# Fitting a minibinder to a Y3-like domain

How does a small helical protein hold on to a surface where a proline and a tyrosine sit among arginines, polar side chains and loop backbone? The rings offer something to pack against, but any polar group covered along the way gives up water and needs a partner in return. That was the problem posed by this site on a glycan binding protein Y3-like domain-containing protein from leotiomyceta.

The target sequence: MHLSFILTLIPAVLASAFPMKTNSIAAYPDTTVIAKRNCFDGGARWGAGRPYAINFATRACNEALVGTYRPNDIRAKCYNLDSTKKVDFSLRLISNNGNRNIGAAECYDGLRKEIEGCDRGGRTRYGNWEYTGDPNDGQC

The starting minibinder, 66 residues long: SLEEYQRAFRFFVQQFRAENGPNSPANQRVMRAFAQGYLDYFRKEYPKAKKEAEELKAFMEALILQ

A model of the two together, with the target as the first chain:
Amino acid sequence: MHLSFILTLIPAVLASAFPMKTNSIAAYPDTTVIAKRNCFDGGARWGAGRPYAINFATRACNEALVGTYRPNDIRAKCYNLDSTKKVDFSLRLISNNGNRNIGAAECYDGLRKEIEGCDRGGRTRYGNWEYTGDPNDGQC
Amino acid sequence: SLEEYQRAFRFFVQQFRAENGPNSPANQRVMRAFAQGYLDYFRKEYPKAKKEAEELKAFMEALILQ
């Protein structure tokens, strides 16, 4: 019997796109705050998970999310914030001028802004990169 | 809420101990650094809840010493 864990054949990259959230620009084009962040307008809040999420951003930006990307490559990482809440981080190269490297400091700066600047997380394009910090109900 | 922060910190401690082993003085120092982060964010989120901030601080220290 070898079938019960076949469900894990869905790559982590595909699972990290799940669930899909709309960002606040699509739902609320008129905000009074200058839109330097594209905050999600629904879903879970960081709440008490923010301190641990900041630490996990540091970890992700020293391990899974750094290095050389091809145009449109995405890397994702999930961490549990408490027994009922997780964070889904992702990073995508959005420029189309060949491969590009991202280091720990640039990675962290982008993710930190989604954590600290958006109560429900966000997905923001900044420079050559799209940063996602997304609190979700459940666990990894 | 204070309860939400207490639950989140308890989860952090459980994960930390699972990853880092015995509750050594060195491990306690790292957990205290994290505890300061939780307290800082609580104070930012609830700047007028000073009694609850002290309750959170005491709760976290007690948990670290277990």

Every structure and outcome you will meet here was computed, and none was measured in an assay.

At the start, the binder's first helix placed E4, Y5 and A8 against target loop residue A48, and F11 and F12 against target Y52. Its second helix laid F34, Y38 and Y41 along the target helix bearing R50, P51 and N55. Each candidate was a single mutation of the best design so far, which I'll call the reference.

## Around target A48, R50 and P51

We begin in the binder's second helix with Y41→D, which on a quick pass was predicted to help binding. The tyrosine had rested against target R50 and P51 and hydrogen-bonded to target E116. Aspartate gave up that hydrogen bond, kept the other two neighbours and formed a salt bridge with R50. The binder shifted, and its E45 paired with R50 too. Two carboxylates beside a positive arginine plausibly outweighed the lost bond, and D41 went into the reference.

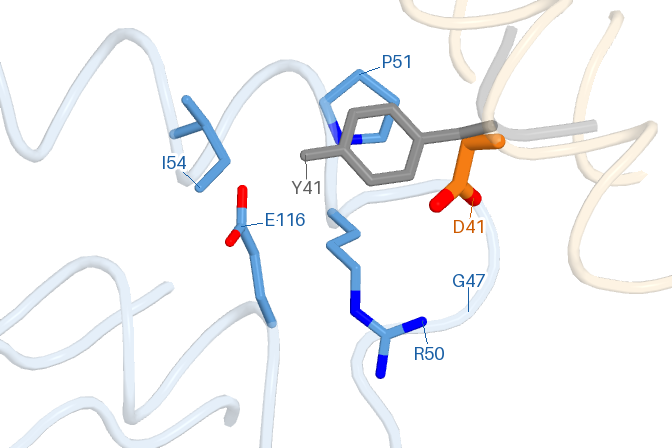
Y41→D, with the old side chain in gray, the new one in orange, and target G47, R50, P51, I54 and E116 in blue. Throughout, dashed lines are the polar contacts of just the one model drawn; a bond that most other predictions lack is treated as absent in the text.

Of the two, the reference and a candidate with A8→K in the first helix, the better predicted binder was the reference, by far. The alanine's methyl group had sat against target A48. With lysine, the binder adopted a different pose, in which K8 formed a salt bridge with target E106. I infer that a long, charged side chain did not fit beside the loop, and that an ion pair elsewhere was poor compensation.

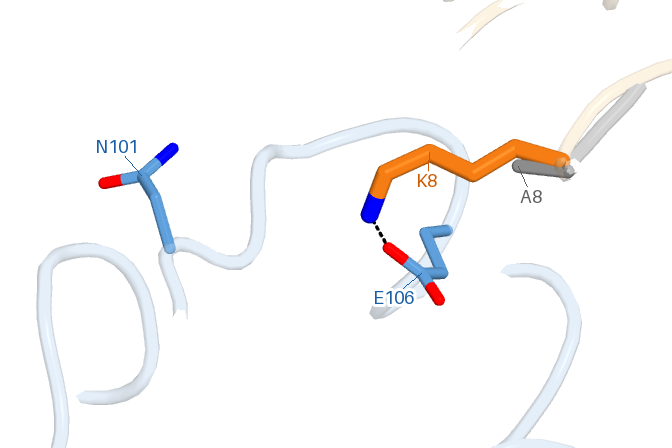
A8→K near target N101 and E106, with the old binder laid onto the new pose.

In comparison to the reference, the binder carrying D41→W showed a large loss of predicted affinity. Tryptophan lay against target R50, P51 and I54 but could not replace the aspartate's salt bridge. As the binder shifted, its F34 and Y38 reached target Y52, and Y38 hydrogen-bonded to the backbone of target A48, while binder E4 and A8 lost their hold on A48. The bulky ring seems to have bought contacts for the second helix at the expense of the first.

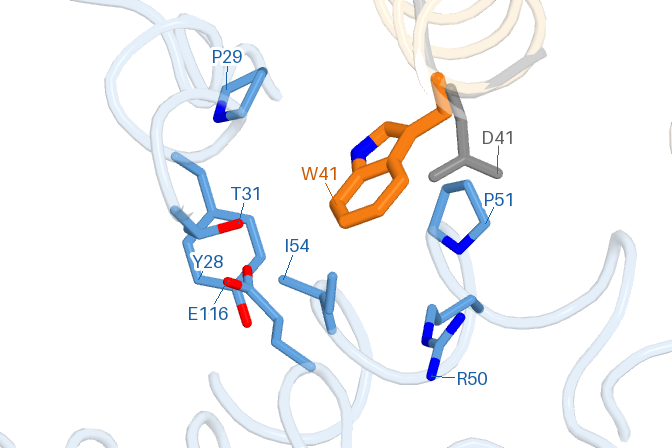
D41→W with nearby target residues including R50, P51, I54 and E116, the old binder laid onto the new pose.

I'll flag E4→V, in the first helix, as probably far looser than the reference, going by the prediction. The glutamate had leaned on target A48 and hydrogen-bonded to its backbone. Valine only grazed A48, and the binder sat differently on the target. A short hydrocarbon side chain cannot accept a hydrogen bond, so the mutation may have removed an anchor that positioned the helix.

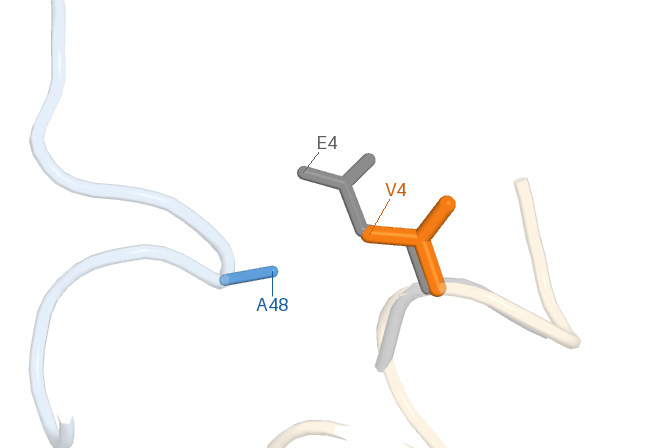
E4→V beside target A48, with the old binder superimposed on the new pose.

A quick pass on G37→K, in the second helix: it seemed to improve the modelled binding. Glycine had hardly reached target P51, and lysine did no more, although the pose shifted. The contacts did not explain the gain. Lysine generally favors a helix much more than glycine does, so a steadier helix is one possibility. K37 joined D41 in the reference.

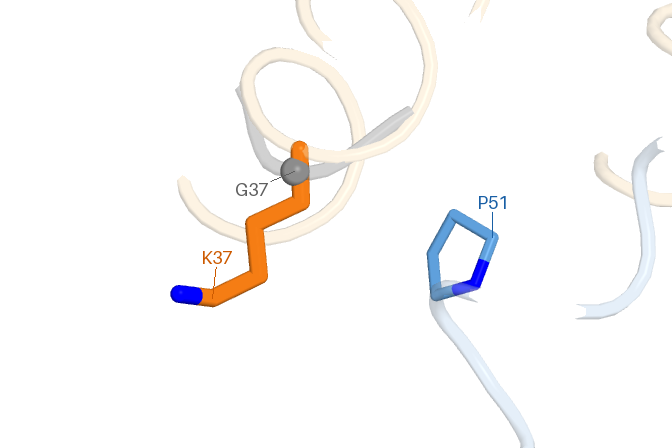
G37→K beside target P51.

## Along the target helix and its neighbouring loop

Between the reference and the E19→W candidate, the prediction strongly preferred the reference. Binder E19, farther along the first helix, had formed a salt bridge with target R59. Tryptophan lay against target T58 instead, with the binder in another pose. The likely lesson is that this end of the helix depended on charge pairing, which a large neutral ring could not supply.

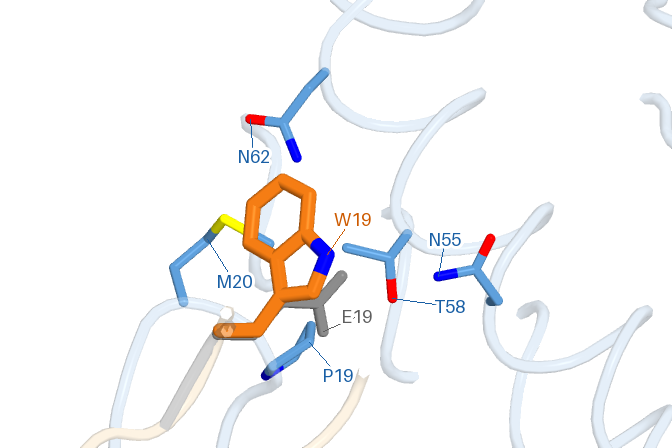
E19→W with target P19, M20, N55, T58 and N62, the old binder laid onto the new pose.

Compared with the reference, the binder carrying Y5→R showed a steep drop in computed affinity. This first-helix tyrosine had rested on target A48. The arginine candidate could not be placed reliably, so there were no new contacts to read. Perhaps a flexible, positive side chain was a poor substitute for a flat ring against the alanine's methyl group.

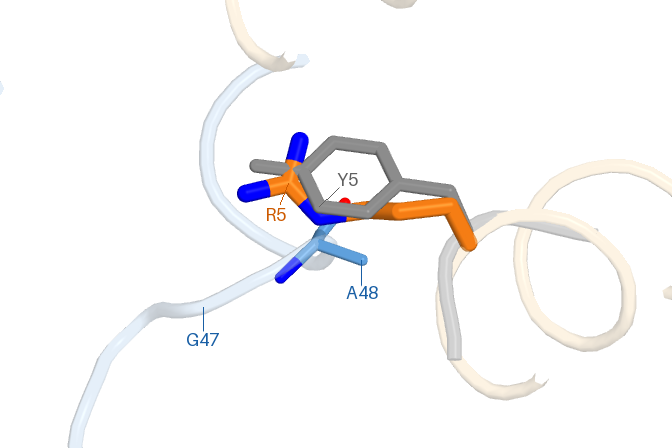
Y5→R near target G47 and A48, with the candidate laid onto the earlier design's pose.

The next one to flag is K37→W, predicted to be much looser than the reference. Lysine had only brushed target P51, yet with tryptophan no dependable binding arrangement emerged. Lost contacts could hardly account for that. Since both glycine and flexible lysine were accommodated, I suspect that rigid bulk was the trouble at this edge of the interface.

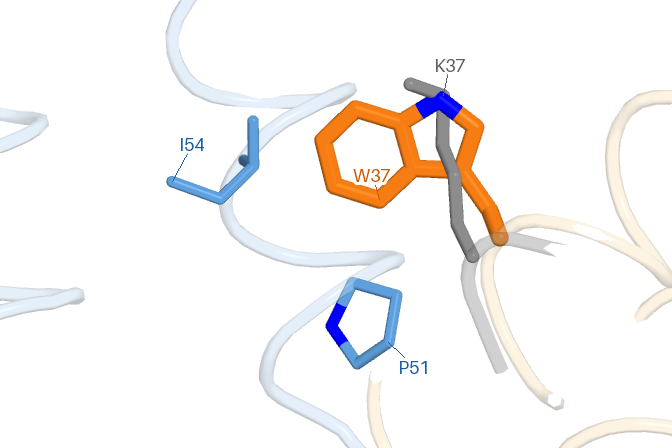
K37→W near target P51 and I54.

## Around target Y52, and beyond the contact face

On a quick pass, F11→N appeared to hurt predicted binding badly. From the first helix, the phenylalanine had spanned target Y52, the strand residues N80, L81 and D82, and the adjoining S83. With asparagine, the binder's position became uncertain. A small amide that interacts well with water presumably could not stand in for a ring lying across both helix and strand.

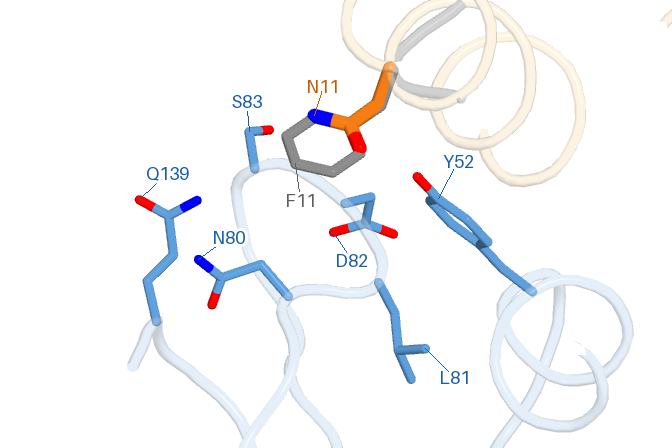
F11→N with target Y52, N80 through S83 and Q139, the candidate laid onto the earlier design's pose.

Of the reference and the F59→W candidate, neither was clearly the better binder in the prediction. Binder position 59 lay in the third helix, where neither ring kept a consistent contact with the target. Exchanging aromatics away from the interface apparently mattered little, and the reference kept F59.

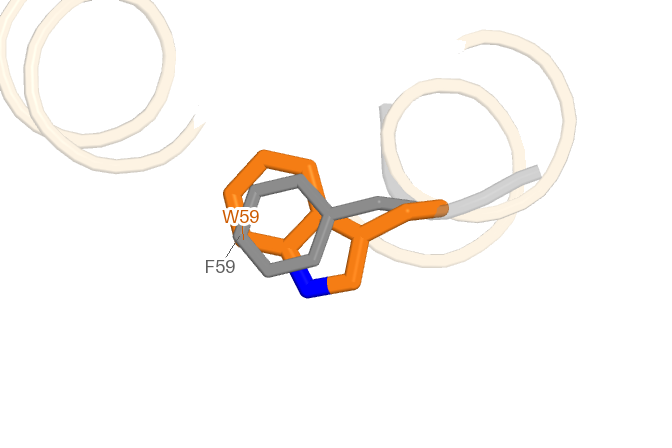
F59→W, with no target residue close enough to be drawn.

Relative to the reference, the binder carrying F34→M showed a gain in predicted affinity. At this second-helix position, phenylalanine had touched target N55 alone. Methionine kept N55 and also reached target P51 and Y52. Its unbranched, flexible side chain could probably follow the contour of the target helix where a stiff ring could not. M34 was carried forward with K37 and D41.

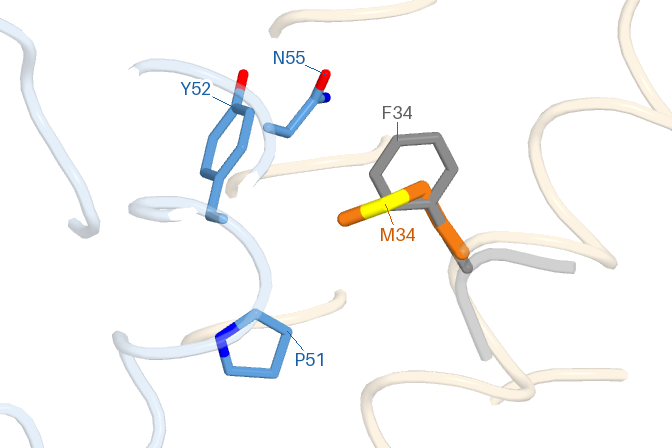
F34→M against target P51, Y52 and N55.

Let me flag F11→I, which was expected to bind far more loosely than this new reference. Of the patch that phenylalanine had covered, isoleucine retained only target D82, and binder M34 also lost target Y52. Binder Q15 came to rest on Y52 and binder D41 regained a salt bridge with target R50, which the reference by then lacked, but these did not rescue the candidate. Hydrophobicity alone was apparently insufficient at position 11 without the reach and flat face of a ring.

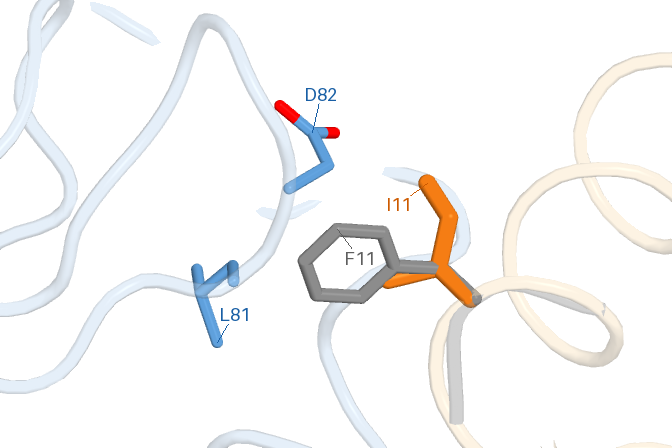
F11→I beside target L81 and D82, with the old binder laid onto the new pose.

A quick look at K48→D: it seemed neutral for computed binding. This binder residue sat in a loop, and neither lysine nor aspartate engaged the target in any lasting way. Even a charge reversal passed almost unnoticed, presumably for want of a partner across the interface. The reference kept K48.

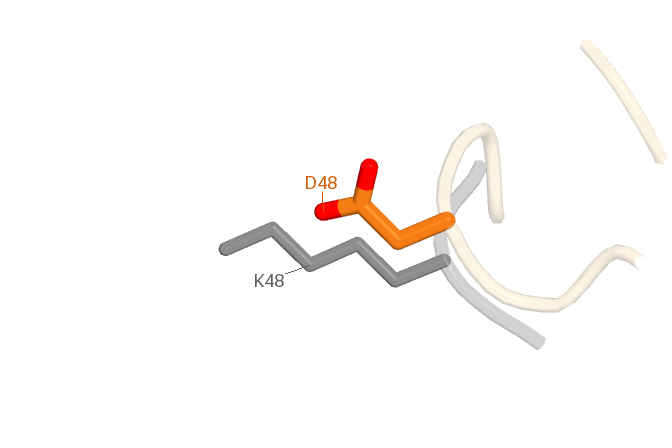
Binder mutation K48→D, with no target residue near enough to appear.

Of the two, the reference and the M34→V candidate, the reference was modelled as much the better binder. Methionine had lain across target P51, Y52 and N55, whereas valine held no stable contact with the target. All three residues tried here were nonpolar, so their order suggests that shape decided it: valine fell short, phenylalanine reached the surface, and methionine could both reach and adapt. Valine's branching next to the backbone also tends to suit helices poorly.

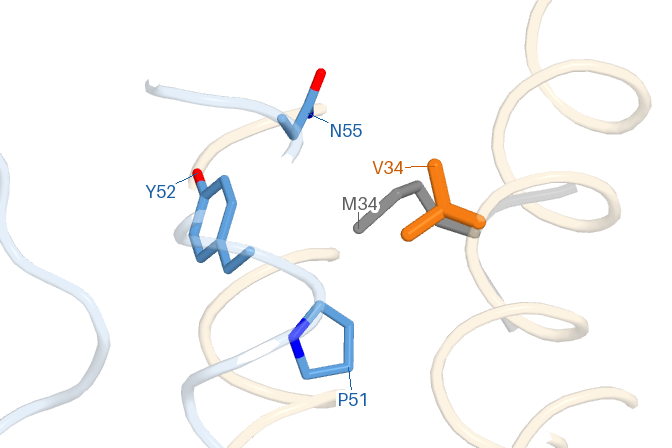
M34→V with target P51, Y52 and N55.

In comparison to the reference, the binder carrying F11→Y showed essentially no change in predicted affinity. Tyrosine covered the same target residues as phenylalanine, Y52 and N80 through S83. The shared ring seems to have done the work, with the hydroxyl tolerated but adding no evident benefit. F11 stayed.

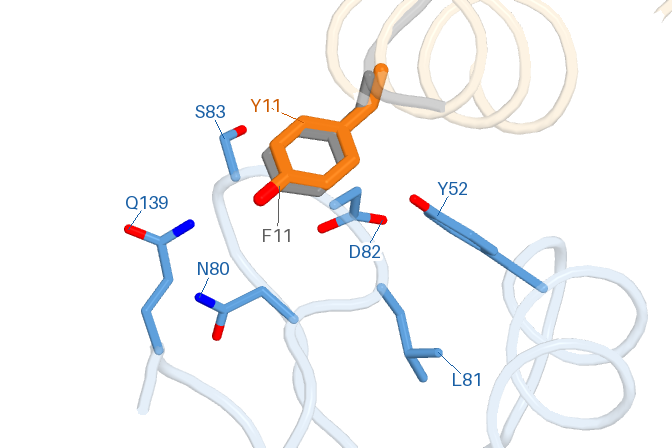
F11→Y with target Y52, N80 through S83 and Q139.

I'll flag F11→K as probably far looser than the reference, according to the computation. The ring's contacts with target Y52 and the neighbouring strand gave way to a complex with no trustworthy pose. You might expect lysine to pair with target D82, but no such pairing could be established. As with asparagine and isoleucine, the simplest reading is that the broad aromatic face was missing.

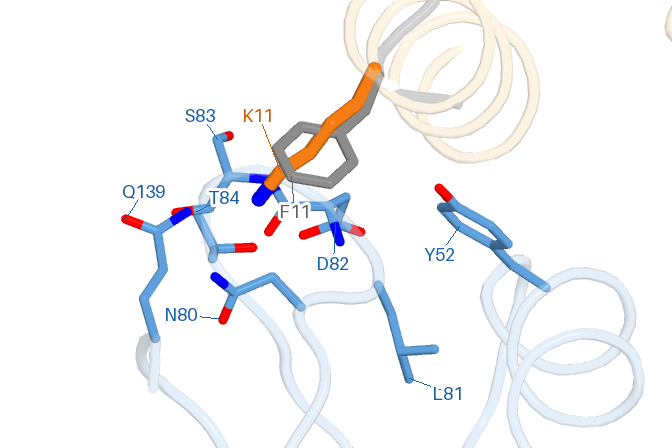
F11→K with target Y52, N80 through T84 and Q139, the candidate laid onto the earlier design's pose.

## The interface as a whole

The best design carried F34→M/G37→K/Y41→D. It was predicted to bind far better than the starting minibinder, and its interface was modelled with confidence.

Its sequence: SLEEYQRAFRFFVQQFRAENGPNSPANQRVMRAMAQKYLDDFRKEYPKAKKEAEELKAFMEALILQ

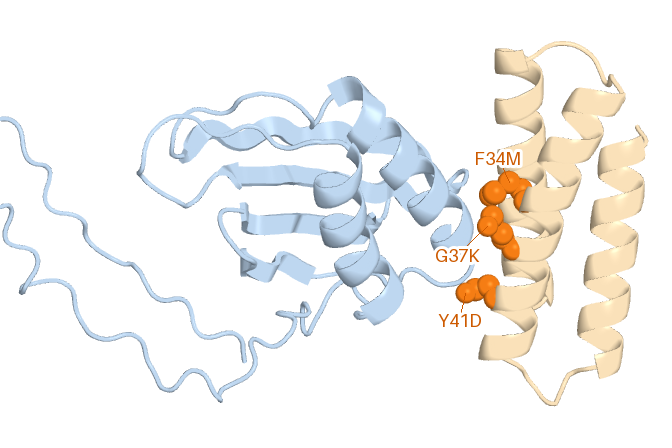
The whole final complex, with the target in pale blue, the binder in pale orange and the side chains of F34→M/G37→K/Y41→D as orange spheres.

So what did this target want from a binder? At the centre, the predictions favored phenylalanine or tyrosine at binder position 11, spanning target Y52 and N80 through S83, and a long, flexible methionine at position 34, across target P51, Y52 and N55. Binder F12 and Q15 also met Y52, and binder Y38 met P51, though those positions were never varied.

Around that centre, the predictions favored keeping binder E4, Y5 and a small A8 against target A48. They also favored acidic side chains, with binder E4 paired to target K85 and binder E19 to target R59. Aspartate was preferred over either aromatic at binder position 41, although in the final model it only rested on target P51, so its salt bridge with R50 is an uncertain explanation. At binder position 37, lysine was preferred despite making little contact.

The changes to avoid, by these predictions, were removing the ring at binder position 11, shortening position 4 or 34 to valine, putting long positive side chains at 5 or 8, and placing tryptophan at 19, 37 or 41.